# Substitutions in a nanobody against Anaerolinea NADH dehydrogenase

Target, NADH dehydrogenase from Anaerolinea: MTVEEHLAQAKKIVEPFAVEMASPDPWRLDVVILPANLIPVLQALKDAHWGYLSAITGLDYPPADGQEGQLEALYHLVMNGVVLTIRVKVPYAHPELESVCQVYPAASLYERELMEMFGFVLKGTPSTERLLLADDWPQGVYPLRKSFQSGKAQEEQA

Starting nanobody, numbered sequentially along the chain: QVQLQESGGGLVEAGGSLRLSCLGSGLISSLYVMGWFRQAPGKEREFVASISSRTNFTNYADSVKGRFTISRDNAKNTVYLQMSSLKPEDTAVYYCAGMNAGPWSVWGQGTQVTVSS

This is the structural model for those sequences.
Amino acid sequence: MTVEEHLAQAKKIVEPFAVEMASPDPWRLDVVILPANLIPVLQALKDAHWGYLSAITGLDYPPADGQEGQLEALYHLVMNGVVLTIRVKVPYAHPELESVCQVYPAASLYERELMEMFGFVLKGTPSTERLLLADDWPQGVYPLRKSFQSGKAQEEQA
Amino acid sequence: QVQLQESGGGLVEAGGSLRLSCLGSGLISSLYVMGWFRQAPGKEREFVASISSRTNFTNYADSVKGRFTISRDNAKNTVYLQMSSLKPEDTAVYYCAGMNAGPWSVWGQGTQVTVSS
Repeated sequence: MTVEEHLAQAKKIVEPFAVEMASPDPWRLDVVILPANLIPVLQALKDAHWGYLSAITGLDYPPADGQEGQLEALYHLVMNGVVLTIRVKVPYAHPELESVCQVYPAASLYERELMEMFGFVLKGTPSTERLLLADDWPQGVYPLRKSFQSGKAQEEQA
Repeated sequence: QVQLQESGGGLVEAGGSLRLSCLGSGLISSLYVMGWFRQAPGKEREFVASISSRTNFTNYADSVKGRFTISRDNAKNTVYLQMSSLKPEDTAVYYCAGMNAGPWSVWGQGTQVTVSS
């Protein structure tokens, strides 16, 4: 199968779940979904044997223009030179997503990183133990949010 | 809650055109995505086209791309599916649907489209 054929397969599987889609490059497909569709779309991909979960990354969109800040989780799946990225946003006030570990068990470490670095709440994730940050790191201080200032964590405790 | 009603189906010759309409009883702009699905006899319901509420981003199944156009008129509270270059394989019951907080949860009753050879 060609890259174009694998991309077309991915598009057919995910398009019923999509709020928006884009192909930034000929080998990539980005799909925006609502949070409640995260497990359904990943399960559809798993059932179709389309690719595997390669990584989960996060993005921070701080409050602006009277709008609440949001976090975005990006689930990257790969198959034979194609990258499919499932994108989902959650508001700061309710930064909850279902853990995807029941579909992709390898997701556990990525989910712990999301929680530590951005402040996501991954419901049903296997472990919330600190992965990267020190044990005495202050609660509510997330290093990969754009509001973070590296020295502020110690000053705010004082 | 939004309720949806399709109209505009019928019998058309191959190569012909039809315009389907989907009228909402509540504001369709309150739904994140509006879309069309179809189901041929003995087959599963399949995705046809969608349009997002905030950006009017459109998406099409490959089998209809370039032949069908989805559009939205919020003033008339209606979503349209303009179908052209119709083929016998487009024969199906066409359903309008809306995506609320998650999966497609709002559905119309369906309208029959029959394309004669």

All structures and binding outcomes here were predictions, with no experimental measurements behind them.

## 1. S52N

S52N, in CDR2, underperformed the starting design in silico. The serine had only grazed target V19 and E20, and the mutant could not be placed on the target with confidence, so the contacts did not explain the loss. The starting design remained the baseline.

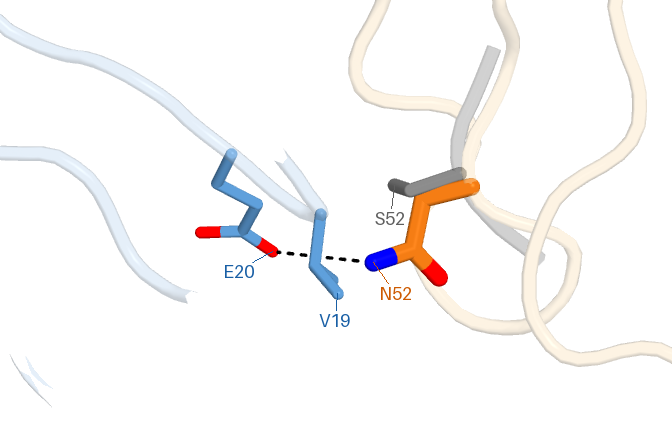
S52N beside target V19 and E20, with the old side chain in gray, the new one in orange and target residues in blue. Dashes in these pictures mark polar contacts in a single prediction; a bond that most other predictions lack is treated as absent in the text.

## 2. F57G + P103L

F57G + P103L was predicted to be deleterious. In CDR2, F57 had rested against target E20 and M21, while P103 in CDR3 had brushed target N37. The mutant gave no reliable complex. Removing the aromatic ring plausibly cost packing, but that effect could not be separated from replacing the proline.

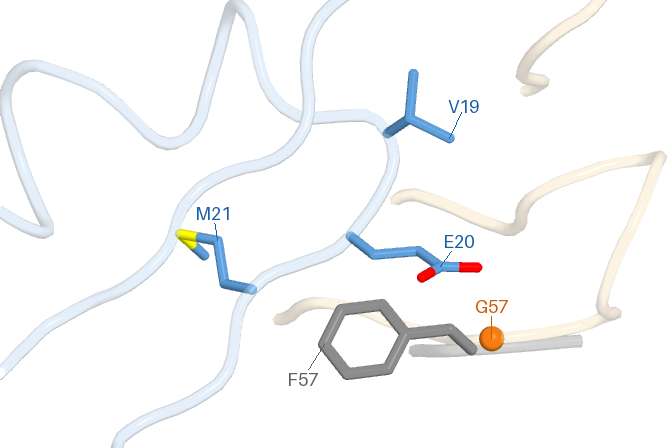
F57G with target V19, E20 and M21.

## 3. N100P + A101E

N100P + A101E came out ahead in the prediction and became the baseline. Before and after, both CDR3 positions lightly touched target L34, and position 101 also reached target A36. These unchanged contacts did not account for the gain. Proline restricts the backbone and may have steadied the loop, but neither substitution was tested alone.

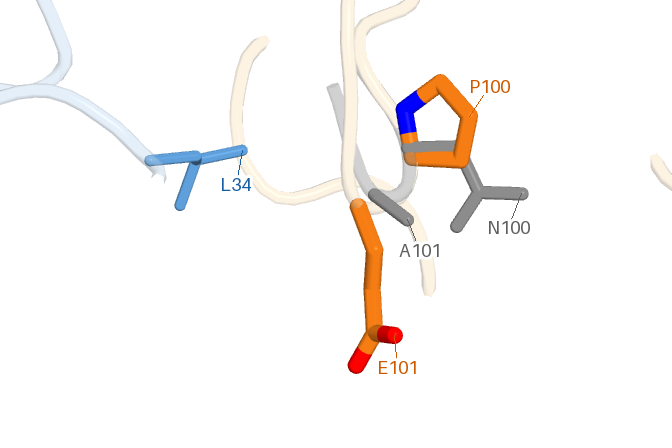
N100P + A101E near target L34.

## 4. G102E

The predicted effect of G102E was strongly negative. This CDR3 glycine had lain just within reach of target L34, A36 and N37, and with glutamate the model found no convincing binding arrangement. Glycine fits tight spaces and adopts backbone angles that other residues disfavor, so either property may have mattered.

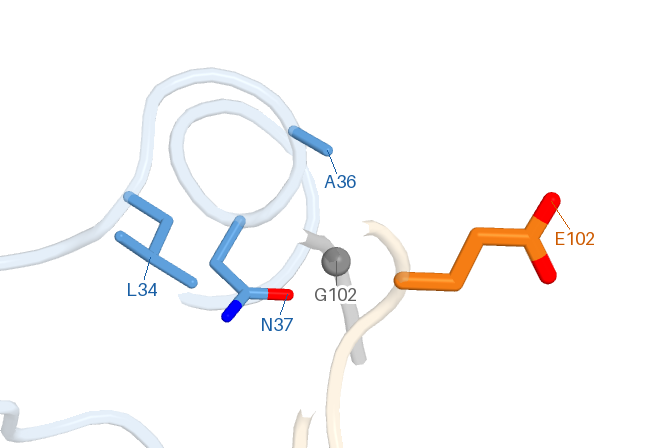
G102E laid onto the earlier design's pose, with target L34, A36 and N37.

## 5. G102D

G102D was far less likely to bind than the baseline, by the model. Aspartate is one methylene shorter than glutamate, yet the light contacts with target L34, A36 and N37 again gave way to an uncertain placement. This suggested that even a short side chain was unwelcome, although the two acidic mutants could not distinguish charge from shape.

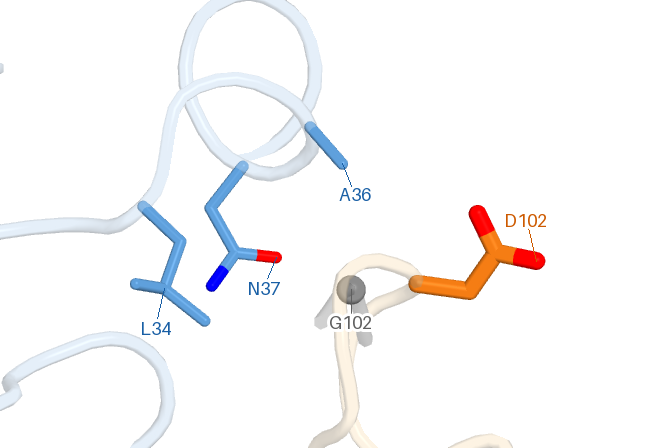
G102D alongside target L34, A36 and N37.

## 6. T55L

T55L, in CDR2, fell far behind in the prediction. Threonine had formed a hydrogen bond to target E20, whereas the mutant had no dependable pose. Leucine is larger and lacks a hydroxyl, so the cause could have been the missing bond, nonpolar bulk beside a carboxylate or an altered loop shape.

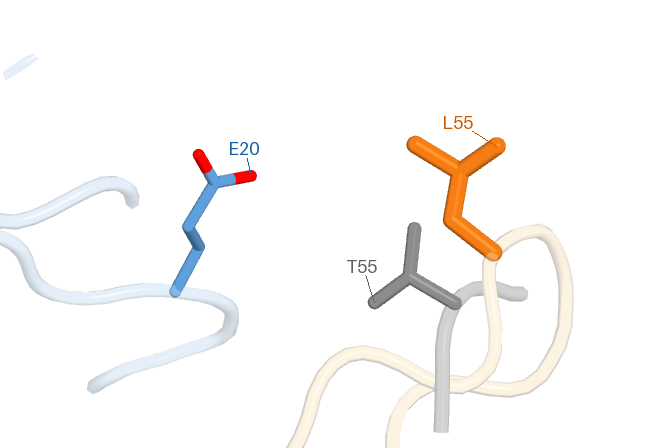
T55L next to target E20.

## 7. V33I + G102W

V33I + G102W was predicted to be highly deleterious. V33 in CDR1 had packed against target V19, and the binder's G102 had skimmed target L34, A36 and N37. No trustworthy complex emerged. Tryptophan was the likelier cause, given the earlier glycine replacements, but the effect of isoleucine remained unknown.

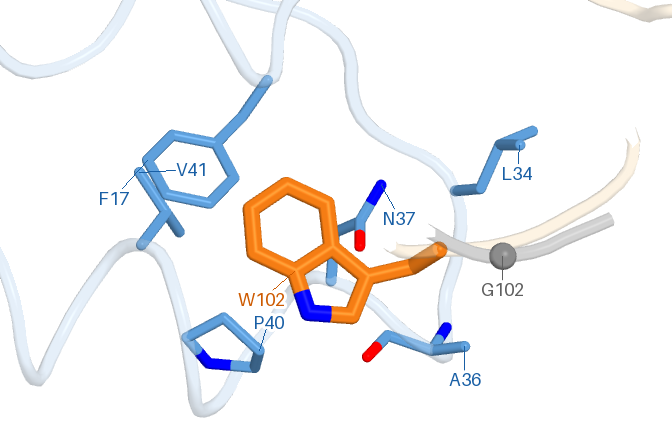
G102W superimposed on the earlier design's pose, with target F17, L34, A36, N37, P40 and V41.

## 8. S52N

S52N, now made on the baseline carrying N100P + A101E, outperformed it in silico and was kept. Where serine had scarcely met target V19, asparagine formed hydrogen bonds to the V19 backbone and to target E20. Its longer amide side chain apparently reached polar groups on this strand that serine could not.

The same substitution had been unfavorable in the starting design. Its predicted value therefore depended on the CDR3 sequence, perhaps because that loop influenced how the nanobody sat on the target.

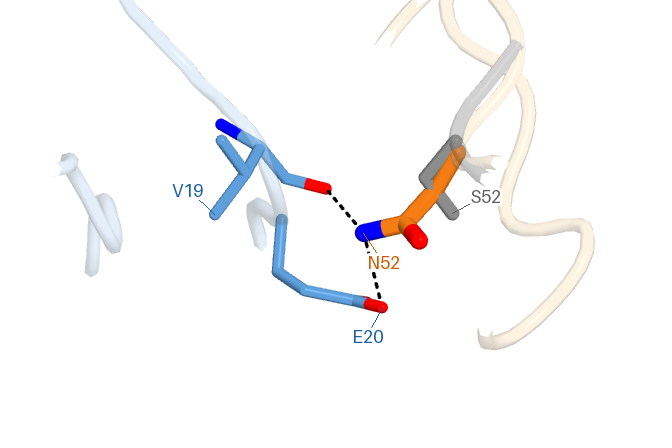
S52N with target V19 and E20.

## 9. F57W

F57W was predicted to be beneficial and joined the baseline. Phenylalanine had covered target E20 and M21. Tryptophan extended that packing to target A18 and V19 and formed a hydrogen bond to the M21 backbone, although the binder's N52 lost its bond to E20. An indole offers a broader face than a phenyl ring, along with an NH donor, which probably suited this exposed strand.

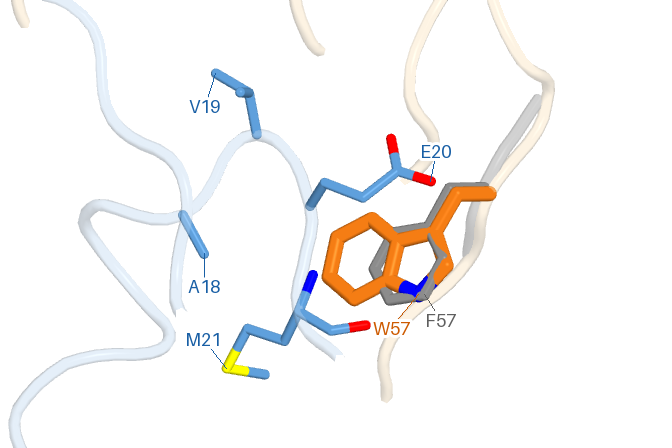
F57W against target A18, V19, E20 and M21.

## 10. N59D + G102R

N59D + G102R had a large negative predicted effect. In the baseline, N59 of CDR2 had hydrogen-bonded to target E15 and leaned on target M21, while G102 of CDR3 still lay near target L34, A36 and N37. The mutant's position was unresolved. Aspartate may have repelled E15, and arginine may have crowded the glycine site. Either could have been enough.

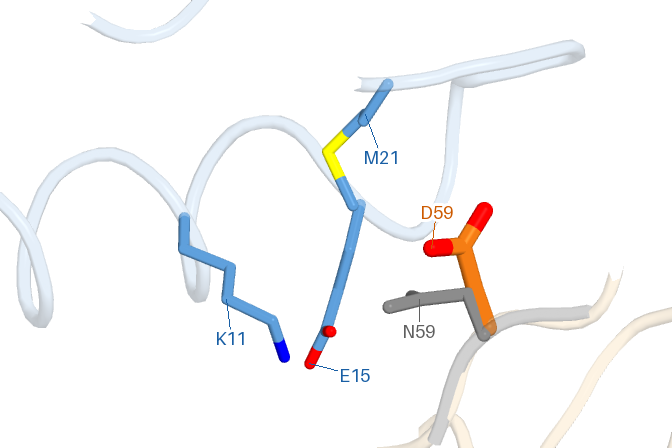
N59D overlaid on the earlier design's pose, with target K11, E15 and M21.

## 11. N59Q

N59Q came out behind in the prediction. Asparagine had contacted both E15 and M21 on the target. Glutamine packed against E15 and hydrogen-bonded to its backbone, but gave up the M21 packing. The binder's N52 regained its bond to target E20 without rescuing the mutant. With the amide chemistry preserved, the extra length seemed to be the problem, and asparagine stayed.

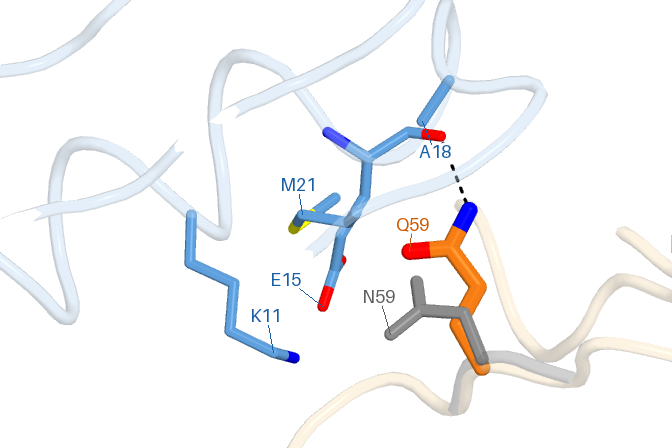
N59Q among target K11, E15, A18 and M21.

## 12. Y32S + P103G

Y32S + P103G underperformed by a wide margin in silico. Y32 in CDR1 had lain against target V19 and L34, and P103 in CDR3 had made glancing contact with target A36 and N37. The model could not settle on a complex. Serine probably left a hydrophobic patch uncovered, and glycine may have loosened CDR3, but their shares of the loss were unknown.

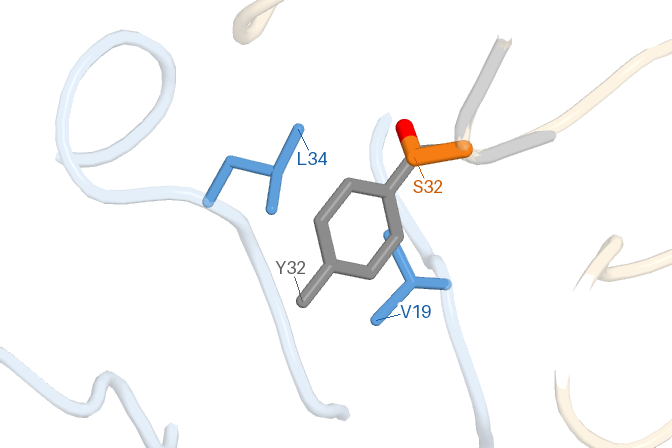
Y32S laid onto the earlier design's pose, with target V19 and L34.

## 13. W104Y

W104Y, in CDR3, made the nanobody more likely to bind, by the model, and was carried forward. Tryptophan had formed a hydrogen bond to the backbone of target P16, whereas tyrosine packed against that proline.

Elsewhere, binder F37 gained packing with target P16, as did binder P103 with target N37. Meanwhile, binder T55 lost its bond to target E20, and binder M99 its packing with target L34. The smaller ring may have let the interface settle into a better overall fit. The gain also suggested that a missing hydrogen bond alone had not explained T55L.

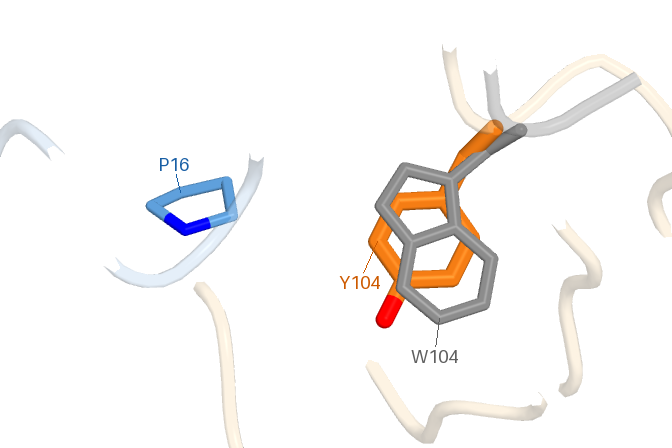
W104Y beside target P16.

## 14. P103W

P103W was predicted to be severely deleterious. The proline had been nestled against target N37, and its replacement left no credible bound structure. Tryptophan added considerable bulk while removing a backbone constraint, so it may have clashed with the target or reshaped CDR3.

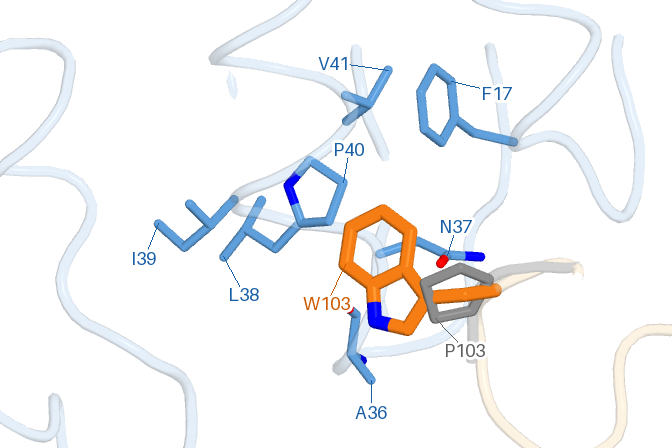
P103W superimposed on the earlier design's pose, with target F17 and A36 through V41.

## 15. M99F + E101I

M99F + E101I came out far behind in the prediction and was not kept. Within CDR3, M99 had packed against target F17, and E101 had only brushed target L34 and A36. The mutant could not be positioned reliably. A rigid ring may have fitted less well than flexible methionine, or branched isoleucine may have disturbed the loop, but the pair did not reveal which.

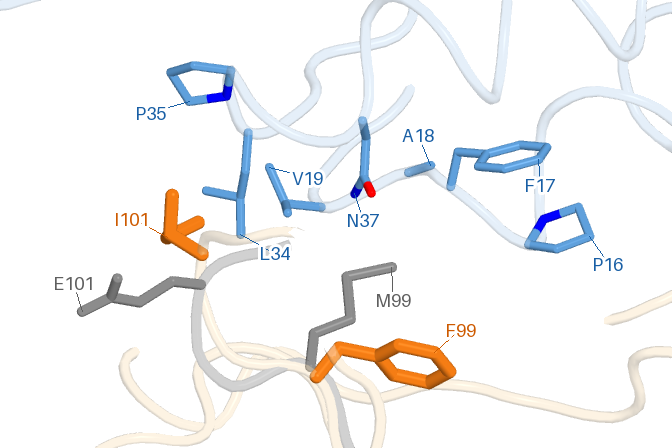
M99F + E101I overlaid on the earlier design's pose, with target P16 through V19, L34, P35 and N37.

## The resulting design and the target's preferences

The best design was mutant 13, which carried S52N + F57W + N100P + A101E + W104Y. It far outperformed the starting nanobody in silico, and its interface was predicted with confidence.

Final sequence: QVQLQESGGGLVEAGGSLRLSCLGSGLISSLYVMGWFRQAPGKEREFVASINSRTNWTNYADSVKGRFTISRDNAKNTVYLQMSSLKPEDTAVYYCAGMPEGPYSVWGQGTQVTVSS

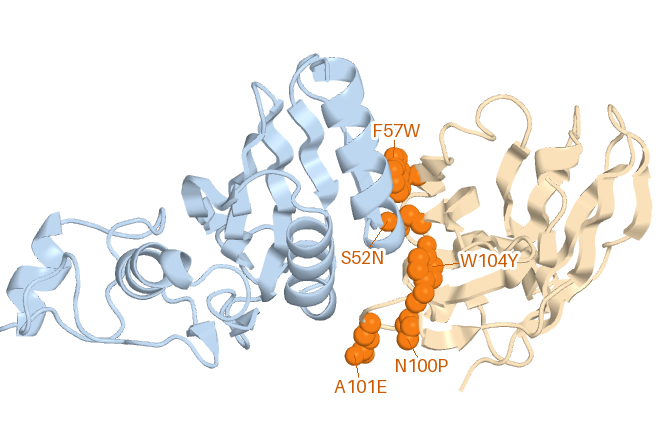
The whole final complex, with the target in pale blue, the binder in pale orange and side chains that differ from the start as orange spheres.

Along the target strand from V19 to M21, the predictions favored a broad aromatic side chain at binder position 57 and, once P100 and E101 were present, asparagine at 52. In the final complex, N52 bonded to the target V19 backbone, and W57 packed along the strand without its earlier hydrogen bond. Binder Y32 and V33 supplied nonpolar cover for target V19, with Y32 also reaching target L34.

Around the target's helical residues, the favored design placed the aromatic rings of binder F37, F47 and Y104 against P16, and binder M99 against F17. The short amide of binder N59 suited target E15 while allowing contact with M21. Target K11 met the backbone of binder Y60 and formed a salt bridge with binder D62, though the framework positions were never varied.

Near target L34 to N37, the predictions favored a CDR3 with P100, E101, G102 and P103, where the glycine backbone bonded to N37 and P103 packed against it. They argued against a side chain at binder position 102, great bulk at 103, leucine at 55 and a longer amide at 59. Less directly, since the evidence came from paired substitutions, they also disfavored stripping the aromatic rings from binder positions 32 and 57.